# Designing a minibinder against a DjlA domain protein

The target was the co-chaperone DjlA N-terminal domain-containing protein from Labilithrix.

Target sequence: MAAIANIEKVVPEKVALPPVEQRAVLEIAYLSVAADHTINEDEEVAFRALAKRLAGASEGEREAQALLSKFDGHMDRDDADARLRELAKALTSPGSRELAYKMAYTLALADLASSDQEFEFDLQLIDALGLTQETVDRLTEEVMTALDPG

Starting binder sequence: SEFIEELIEFLDYLKEKVDDERVQRRIRHVIRVLKFFLRQSEYGLDEDEEEAFEVVKDLVEFLEKHHEDMSDEEVIEIFKKFKEYMQQ

Computed backbone of the complex, before any changes:
């Protein structure tokens, strides 16, 4: 799996979300790395980096560890889809749904995967967040711009 | 790379010829990954072409599973064009 420099730049420096939305964004990102039923070392490092950027070094690490400790390799797709829809309902602050998608997309790029499982998760996430294809296209361009080696 | 750019152009064309929305979204998903490869290749090594090939291989496997959602002529044309691009 390829390492991506500047991965934390996907998260704006001064994002302030209510705690419930911060946790929802992080859990959506966790589901993204768990979608293939494995979490490799590169994905774990990327996820922790994004969590620390979003929630701060101490709180982000604590939340990331709590989520990663729940992983047992047995993520059912129907359960994940239902959880995604529940988490999306919590995301009411401006830009929170877009941030969730950008974080999930960034983590998918860390795996460089286009598997059927990655596709199904992407489809479920877009639908759960209520994003248009035009918005998704814009968000993926923003991620690529943020990740440019500079 | 020229290879990845040509592949993206072919997939854009193919996307417009396919009637099935799910297949269209699968092609869009592959295009997004290939665009990332293209952008990174402007700063990286030729290794991206091998990874791009794997991404397209996954798409071909998806299309084989779902060809009943497409006309037989479309499926045959897709495979012919894919083979032509891969032979260059």
């Amino acid at each position: 799996m390829a390492a991506i420099a500047n991965i934390e730049k996907v998260v704006p420096e001064k994002v302030a979300l209510p705690p419930v939305e911060q946790r929802a964004v992080l859990e959506i990102a966790y589901l993204s790395v768990a979608a293939d039923h494995t979490i490799n070392e590169d994905e774990e490092v990327a996820f922790r980096a994004l969590a620390k950027r979003l929630a701060g070094a101490s709180e982000g690490e604590r939340e990331a560890q709590a989520l990663l400790s729940k992983f047992d390799g047995h993520m059912d797709r129907d359960d994940a889809d239902a959880r995604l829809r529940e988490l999306a309902k919590a995301l009411t602050s401006p830009g929170s749904r877009e941030l969730a998608y950008k974080m999930a997309y960034t983590l998918a790029l860390a795996d460089l995967a286009s598997s059927d499982q990655e596709f199904e998760f992407d489809l479920q996430l877009i639908d759960a967040l209520g994003l248009t294809q035009e918005t998704v296209d814009r968000l993926t361009e923003e991620v690529m711009t943020a990740l440019d080696p500079g | 790379s020229e290879f990845i750019e040509e592949l993206i152009e072919f997939l854009d064309y193919l996307k417009e010829k396919v009637d099935d929305e799910r297949v269209q979204r699968r092609i869009r998903h592959v295009i997004r990954v290939l665009k990332f490869f293209l952008r990174q290749s402007e700063y990286g090594l030729d290794e991206d072409e091998e990874e791009a090939f794997e991404v397209v291989k996954d798409l071909v496997e998806f299309l084989e599973k779902h060809h009943e959602d497409m006309s037989d002529e479309e499926v045959i044309e897709i495979f012919k064009k894919f083979k032509e691009y891969m032979q260059q």

All structures and binding outcomes described here were predicted by computation rather than measured.

## The middle and end of binder helix 2

The first mutation, Y43->H, replaced a binder tyrosine that rested against the target's P149. Predicted affinity decreased, and the starting design remained the parent. The mutant could not be placed on the target with confidence, so no new contacts were available to explain the loss.

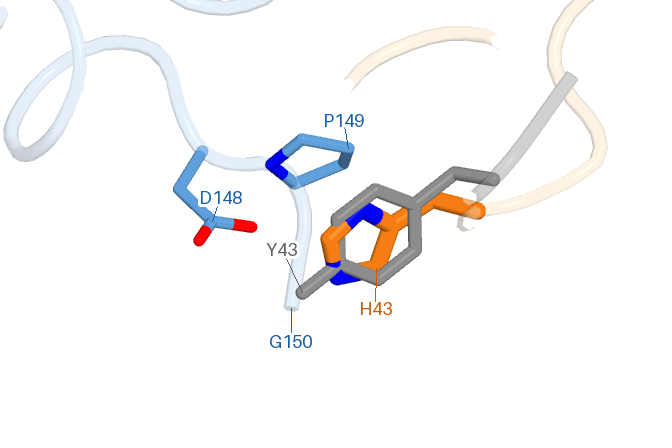
Y43->H near target D148, P149 and G150, with the old side chain gray, the new one orange and target residues blue, as in all close-ups. These views use one predicted model apiece and draw its polar contacts as dashes; the text goes by what most predictions agree on, which may be fewer bonds.

H29->Y changed a histidine that lay against target S114, F119 and D122. Predicted affinity increased, making this mutant the parent. The tyrosine kept the contacts with F119 and D122 and hydrogen-bonded to the backbone of target A113. Elsewhere, binder F36 reached target L147 and binder D58 formed a hydrogen bond to target S114. The larger aromatic ring probably filled the site better.

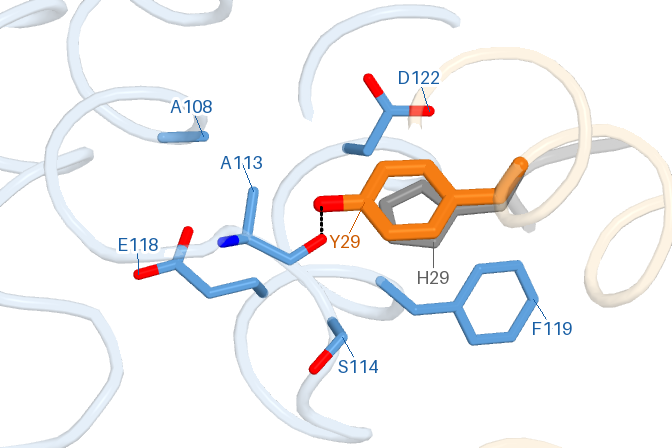
H29->Y among target A113, S114, F119 and D122.

Y43->S shortened the tyrosine, which now touched target D148 as well as P149. The result was a decrease in predicted affinity. Serine made no lasting contact, and binder F36 lost target L147. In this parent, the ring apparently supplied packing that serine could not replace.

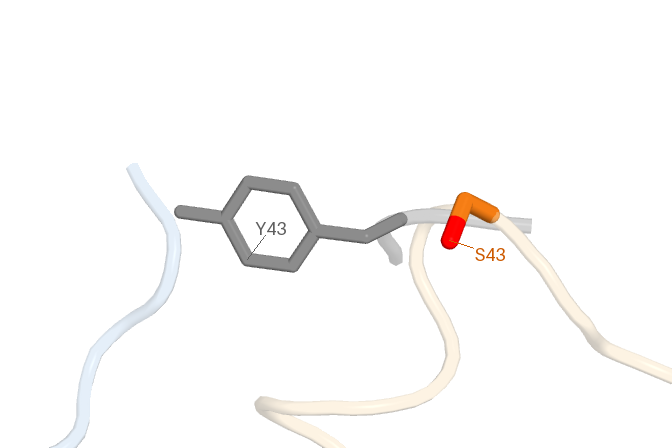
Y43->S, with the old binder laid onto the new pose.

R26->W/F36->M/Y43->P/E47->V altered several regions together. Binder R26 had hydrogen-bonded to the backbone of target S114, paired with D116 and leaned on F119. Binder F36 had sat among target M1, I4, L109, M144 and L147, while Y43 touched target D148 and P149, and E47 touched target M1. Predicted affinity fell sharply, and no reliable binding arrangement emerged. Losing the salt bridge or putting proline into a helix could each have contributed.

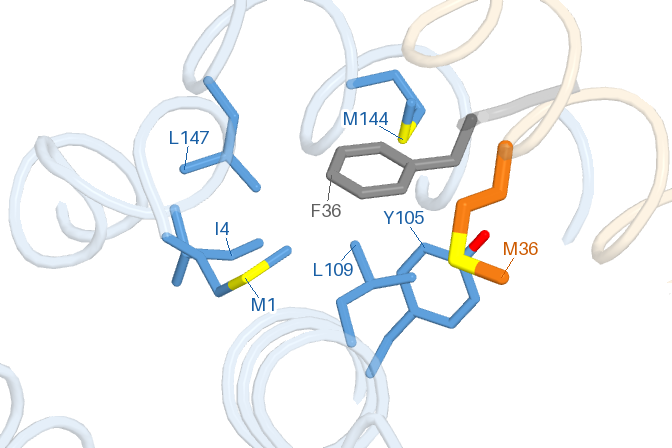
F36->M amid target M1, I4, L109, M144 and L147.

## Around target L112, M144 and P149

In the parent, binder V33 contacted target A113, F37 contacted target M1, and Q40 and Y43 both contacted target P149. With V33->L/F37->L/Q40->L/Y43->S, predicted affinity rose, and all four mutations were carried forward. Binder L33 met target S114 and L37 met target L112, whereas L40 and S43 only grazed the target. Binder R39 also gained a hydrogen bond to the backbone of target M144. Since Y43->S had been unfavorable alone, the leucines, which suit both helices and nonpolar surfaces, probably compensated for it.

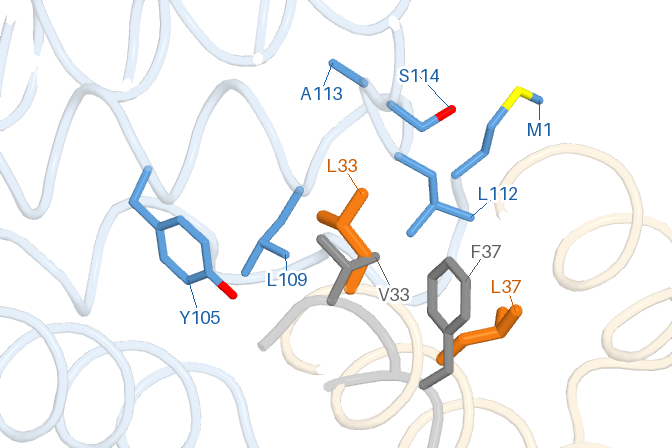
V33->L and F37->L near target M1, L109, L112, A113 and S114.

S43->K lengthened a serine that only brushed target P149. Predicted affinity was essentially unchanged, and the parent was retained. The lysine formed a salt bridge with target D148, but binder F36 lost target L147 and binder R39 lost its backbone hydrogen bond. These losses may have offset the new ion pair, and such pairs often add little when exposed to water.

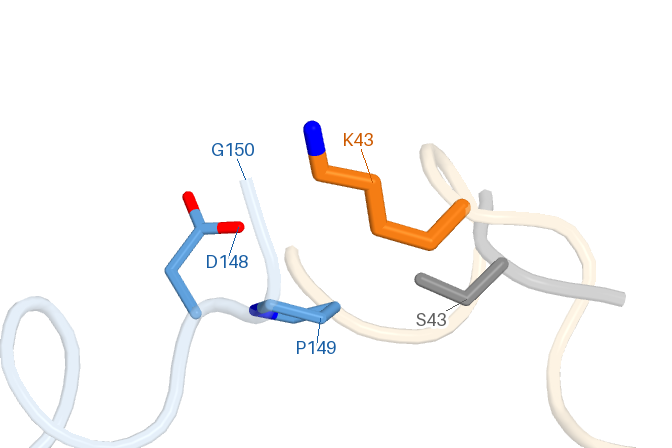
S43->K beside target D148, P149 and G150.

R32->E/L33->S/F36->M/K65->E replaced binder residues that touched, respectively, target T140, target S114, the target's nonpolar patch of I4, L109, M144 and L147, and target D116 through a salt bridge. A large decrease in predicted affinity followed. Binder M36 still occupied the patch, but E32 and S33 made only glancing contacts, and E65 put a negative charge near target D116. Charge repulsion and thinner packing were both plausible causes.

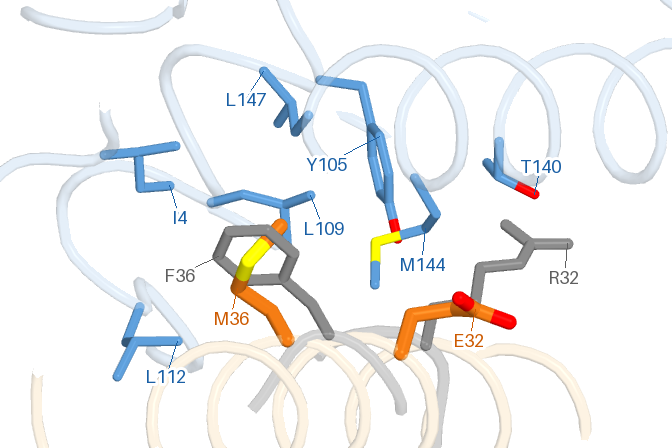
F36->M and R32->E near target I4, Y105, L109, T140 and M144.

## The polar flank and binder helix 3

Next came R32->K/K35->Q/R39->Q/F62->S. Binder R32 had rested on target T140, K35 had skimmed target M144, R39 had paired with target E141 and bonded to the M144 backbone, and F62 had lain against target F119. Predicted affinity held about level, so the parent stayed. Binder K32 paired with target D137, Q39 kept the backbone hydrogen bond, and S62 hydrogen-bonded to target D116. Either these polar contacts made up for the lost salt bridge and ring, or neither had contributed much.

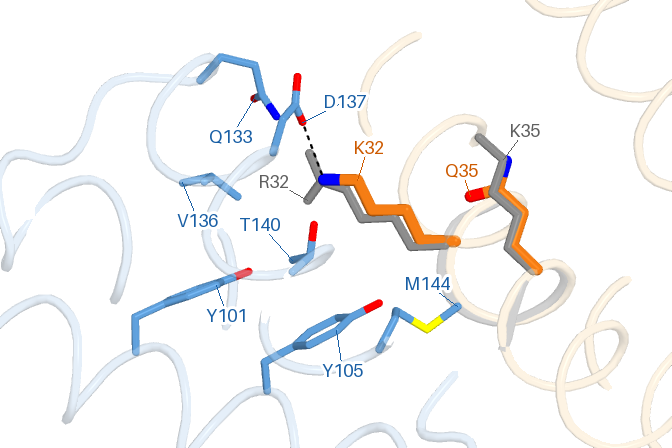
R32->K and K35->Q facing target Q133, D137, T140 and M144.

R26->Q/R28->Y/R32->S/F62->L removed three binder arginines and a phenylalanine. R26 had engaged target S114, D116 and F119, while R28, R32 and F62 had touched target Q133, T140 and F119, respectively. Predicted affinity decreased steeply. Binder Y28 reached target D137 and S32 hydrogen-bonded to target Y105, but Q26 kept only the F119 contact and L62 had no stable partner. Because positions 32 and 62 had just tolerated changes, the lost polar bonds of R26 were a likely, though unisolated, cause.

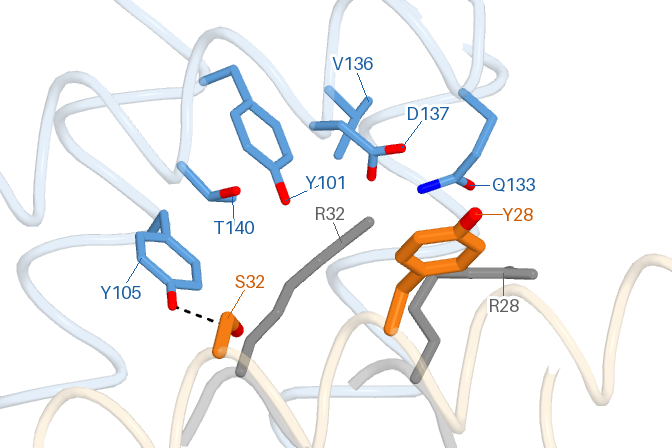
R32->S and R28->Y near target Y105, Q133, D137 and T140.

D58->N neutralized a helix 3 aspartate that lay against target S114 and hydrogen-bonded to it. This produced a large drop in predicted affinity. Asparagine made the same contacts, so they did not explain the result. The charge may have strengthened the hydrogen bond or helped to position nearby basic side chains on the binder.

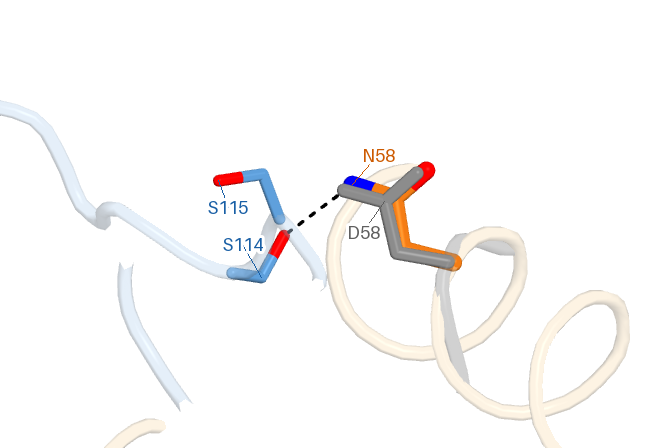
D58->N next to target S114 and S115.

## Around target F119 and the neighboring nonpolar patch

R22->Y/Y29->F/V30->T/R32->G ran along helix 2. Binder R22 had touched target F119 and paired with E120, and binder Y29 had bonded to the target's A113 backbone while touching F119 and D122. Binder V30 had no regular partner, and R32 touched target T140. Predicted affinity increased, and this mutant became the parent. Binder Y22 spread across target F119, E120 and L123 and hydrogen-bonded to E120. Binder F29 gave up its hydrogen bond but added target E118, and L33 gained target L109 and L112. Binder T30 and G32 made little or no contact. Broader packing probably accounted for the gain, although no single mutation could be credited.

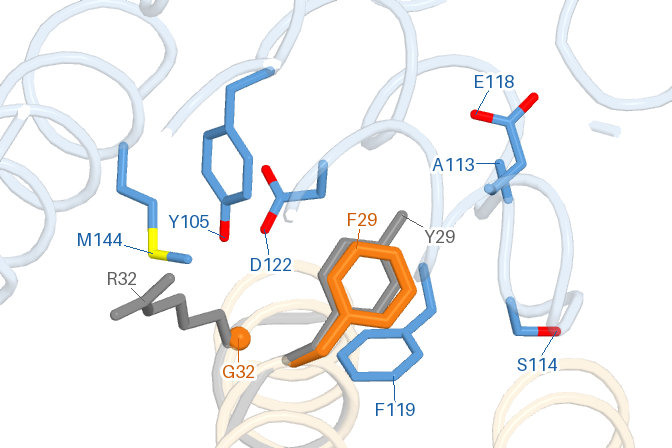
Y29->F and R32->G near target Y105, E118, F119, D122 and M144.

Y22->T tested the tyrosine that covered target F119, E120 and L123. Predicted affinity went down. Threonine touched only target F119, and a new hydrogen bond from binder R25 to target Q133 did not make up the difference. The short side chain apparently could not span the surface that the ring had covered.

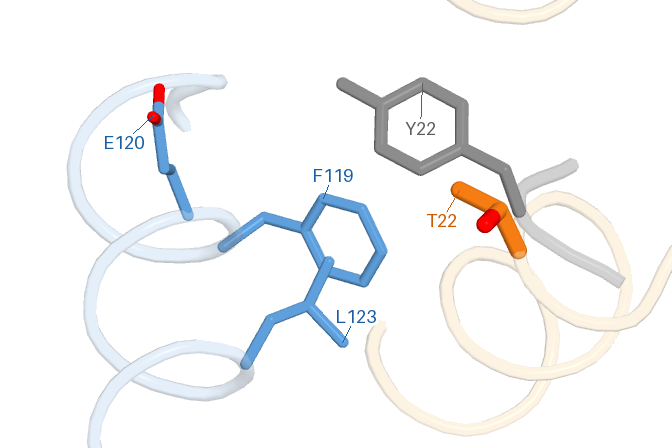
Y22->T facing target F119, E120 and L123.

In R26->I/L37->I/R39->E/F62->L, the outgoing binder residues were R26 at target S114, D116 and F119, L37 at target L112, R39 at target E141 and M144, and F62 at target F119. The mutant suffered a large loss of predicted affinity. Each new side chain still touched the target, but both arginines' salt bridges and hydrogen bonds were gone. Binder E39 lay near target D148, and binder D58 near target D116. The acidic surface had probably lost attractive partners and acquired repulsive ones.

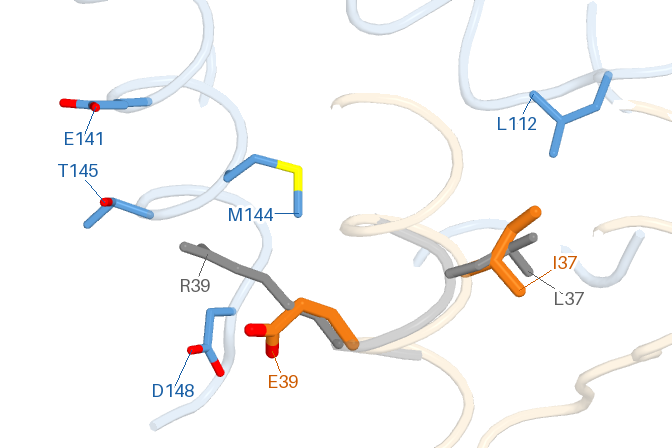
R39->E and L37->I near target L112, E141, M144 and D148.

Y22->I/F29->Y/R39->Y/F62->L changed binder Y22, F29 and F62, which all touched target F119, along with R39, the partner of target E141 and M144. Predicted affinity was lower than the parent's. Binder Y29 regained the hydrogen bond to the target's A113 backbone, and Y39 lay against target D148 and P149. However, I22 lost target E120, L62 lost steady contact, and binder D58 and K65 lost their respective bonds to target S114 and D116. Weaker packing around target F119 and the shifted helix 3 contacts may together have outweighed the gains.

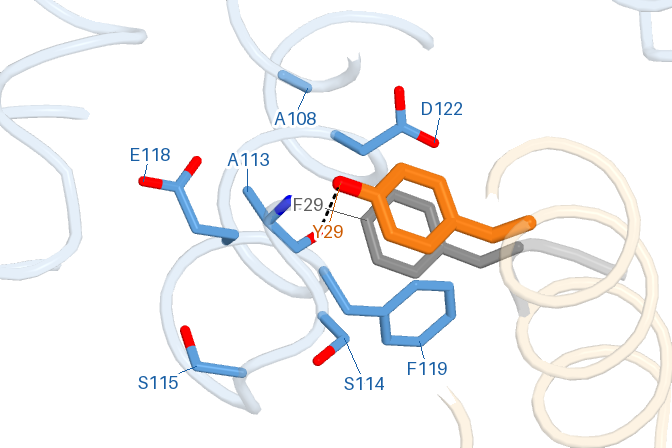
F29->Y among target A113, S114, E118, F119 and D122.

F36->Y/L37->Q/S43->I/V55->M involved binder F36 in the target's nonpolar patch, L37 on target L112, S43 at the edge of target P149, and V55 on target S114. A decrease in predicted affinity resulted. Binder Y36 hydrogen-bonded to the backbone of target A3, I43 settled on target P149, and M55 reached target L112. Yet binder Y36 no longer touched target I4, Q37 had no consistent contact, and L33 lost target L109. Adding polar groups to this greasy region was a plausible cost.

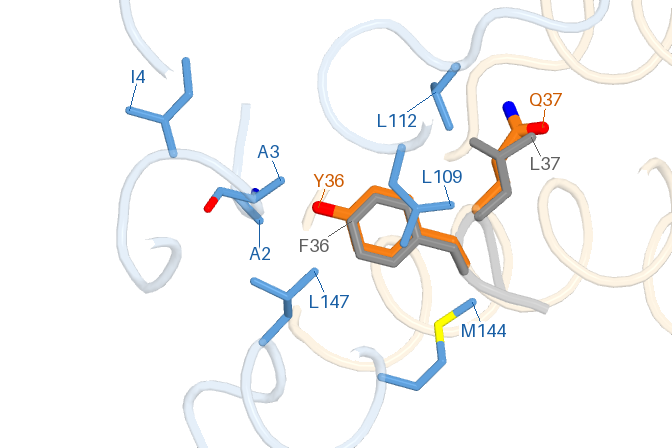
F36->Y and L37->Q near target A3, I4, L109, L112, M144 and L147.

Y22->N put a small amide in place of the ring that lay across target F119, E120 and L123. Predicted affinity declined. Asparagine scarcely reached target F119 and L123 and made no hydrogen bond to E120. Together with the threonine mutant, this suggested that position 22 needed size and reach, which polarity alone could not supply.

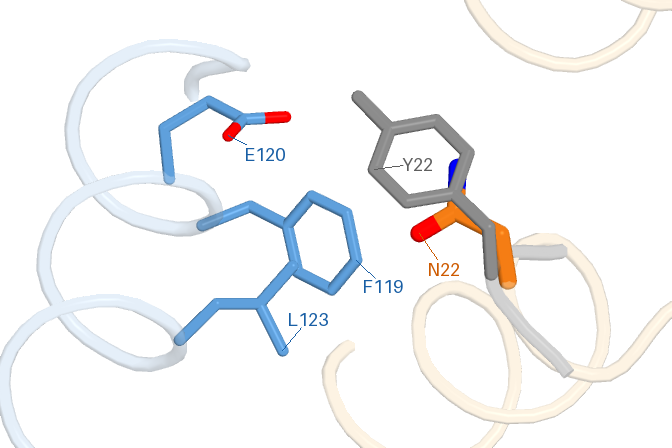
Y22->N beside target F119, E120 and L123.

L33->W enlarged a leucine that fitted against target L109, L112 and S114. Predicted affinity decreased greatly. Tryptophan kept those neighbors and added target A108 and A113, but binder E51 lost target L112 and binder D58 lost its packing against target S114. The bulky ring may have pushed helix 3 away, so that touching more of the target gave a poorer fit.

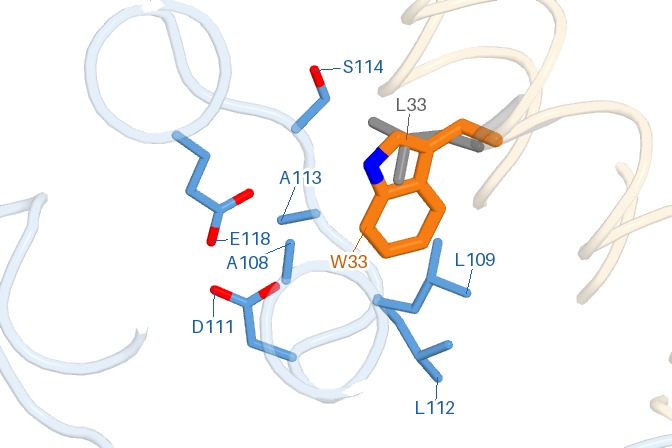
L33->W among target A108, L109, L112, A113 and S114.

## What the target wants from a binder

The best design was the R22->Y/Y29->F/V30->T/R32->G mutant, which also inherited V33->L/F37->L/Q40->L/Y43->S. Its predicted affinity was far higher than that of the starting design, and its interface was modelled with confidence.

Final binder sequence: SEFIEELIEFLDYLKEKVDDEYVQRRIRFTIGLLKFLLRLSESGLDEDEEEAFEVVKDLVEFLEKHHEDMSDEEVIEIFKKFKEYMQQ

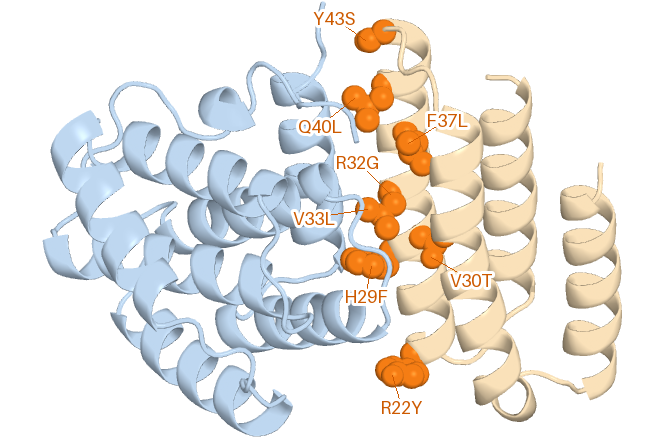
The final complex, with the target pale blue, the binder pale orange and side chains that differ from the start shown as orange spheres.

The predictions favored aromatic residues around target F119: tyrosine at binder position 22, and phenylalanine or tyrosine at 29. Further along helix 2, they favored nonpolar side chains of the right size, with binder L33 and L37 against target L112, and F36 among target I4, L109, M144 and L147.

Around target S114 and D116, the favored binder residues were D58, R26 and K65. The evidence was most direct for D58, whose neutral counterpart was strongly disfavored. Every mutant lacking R26, F36 or K65 had lower predicted affinity, but each also carried other mutations. Binder positions 32, 39, 43 and 62 tolerated some replacements, depending on the accompanying changes.

The predictions argued against short side chains at binder position 22 and tryptophan at 33. Less directly, they disfavored polar residues at 33 and 37, and acidic residues at 39 and 65, where the binder faced the target's own negative charges.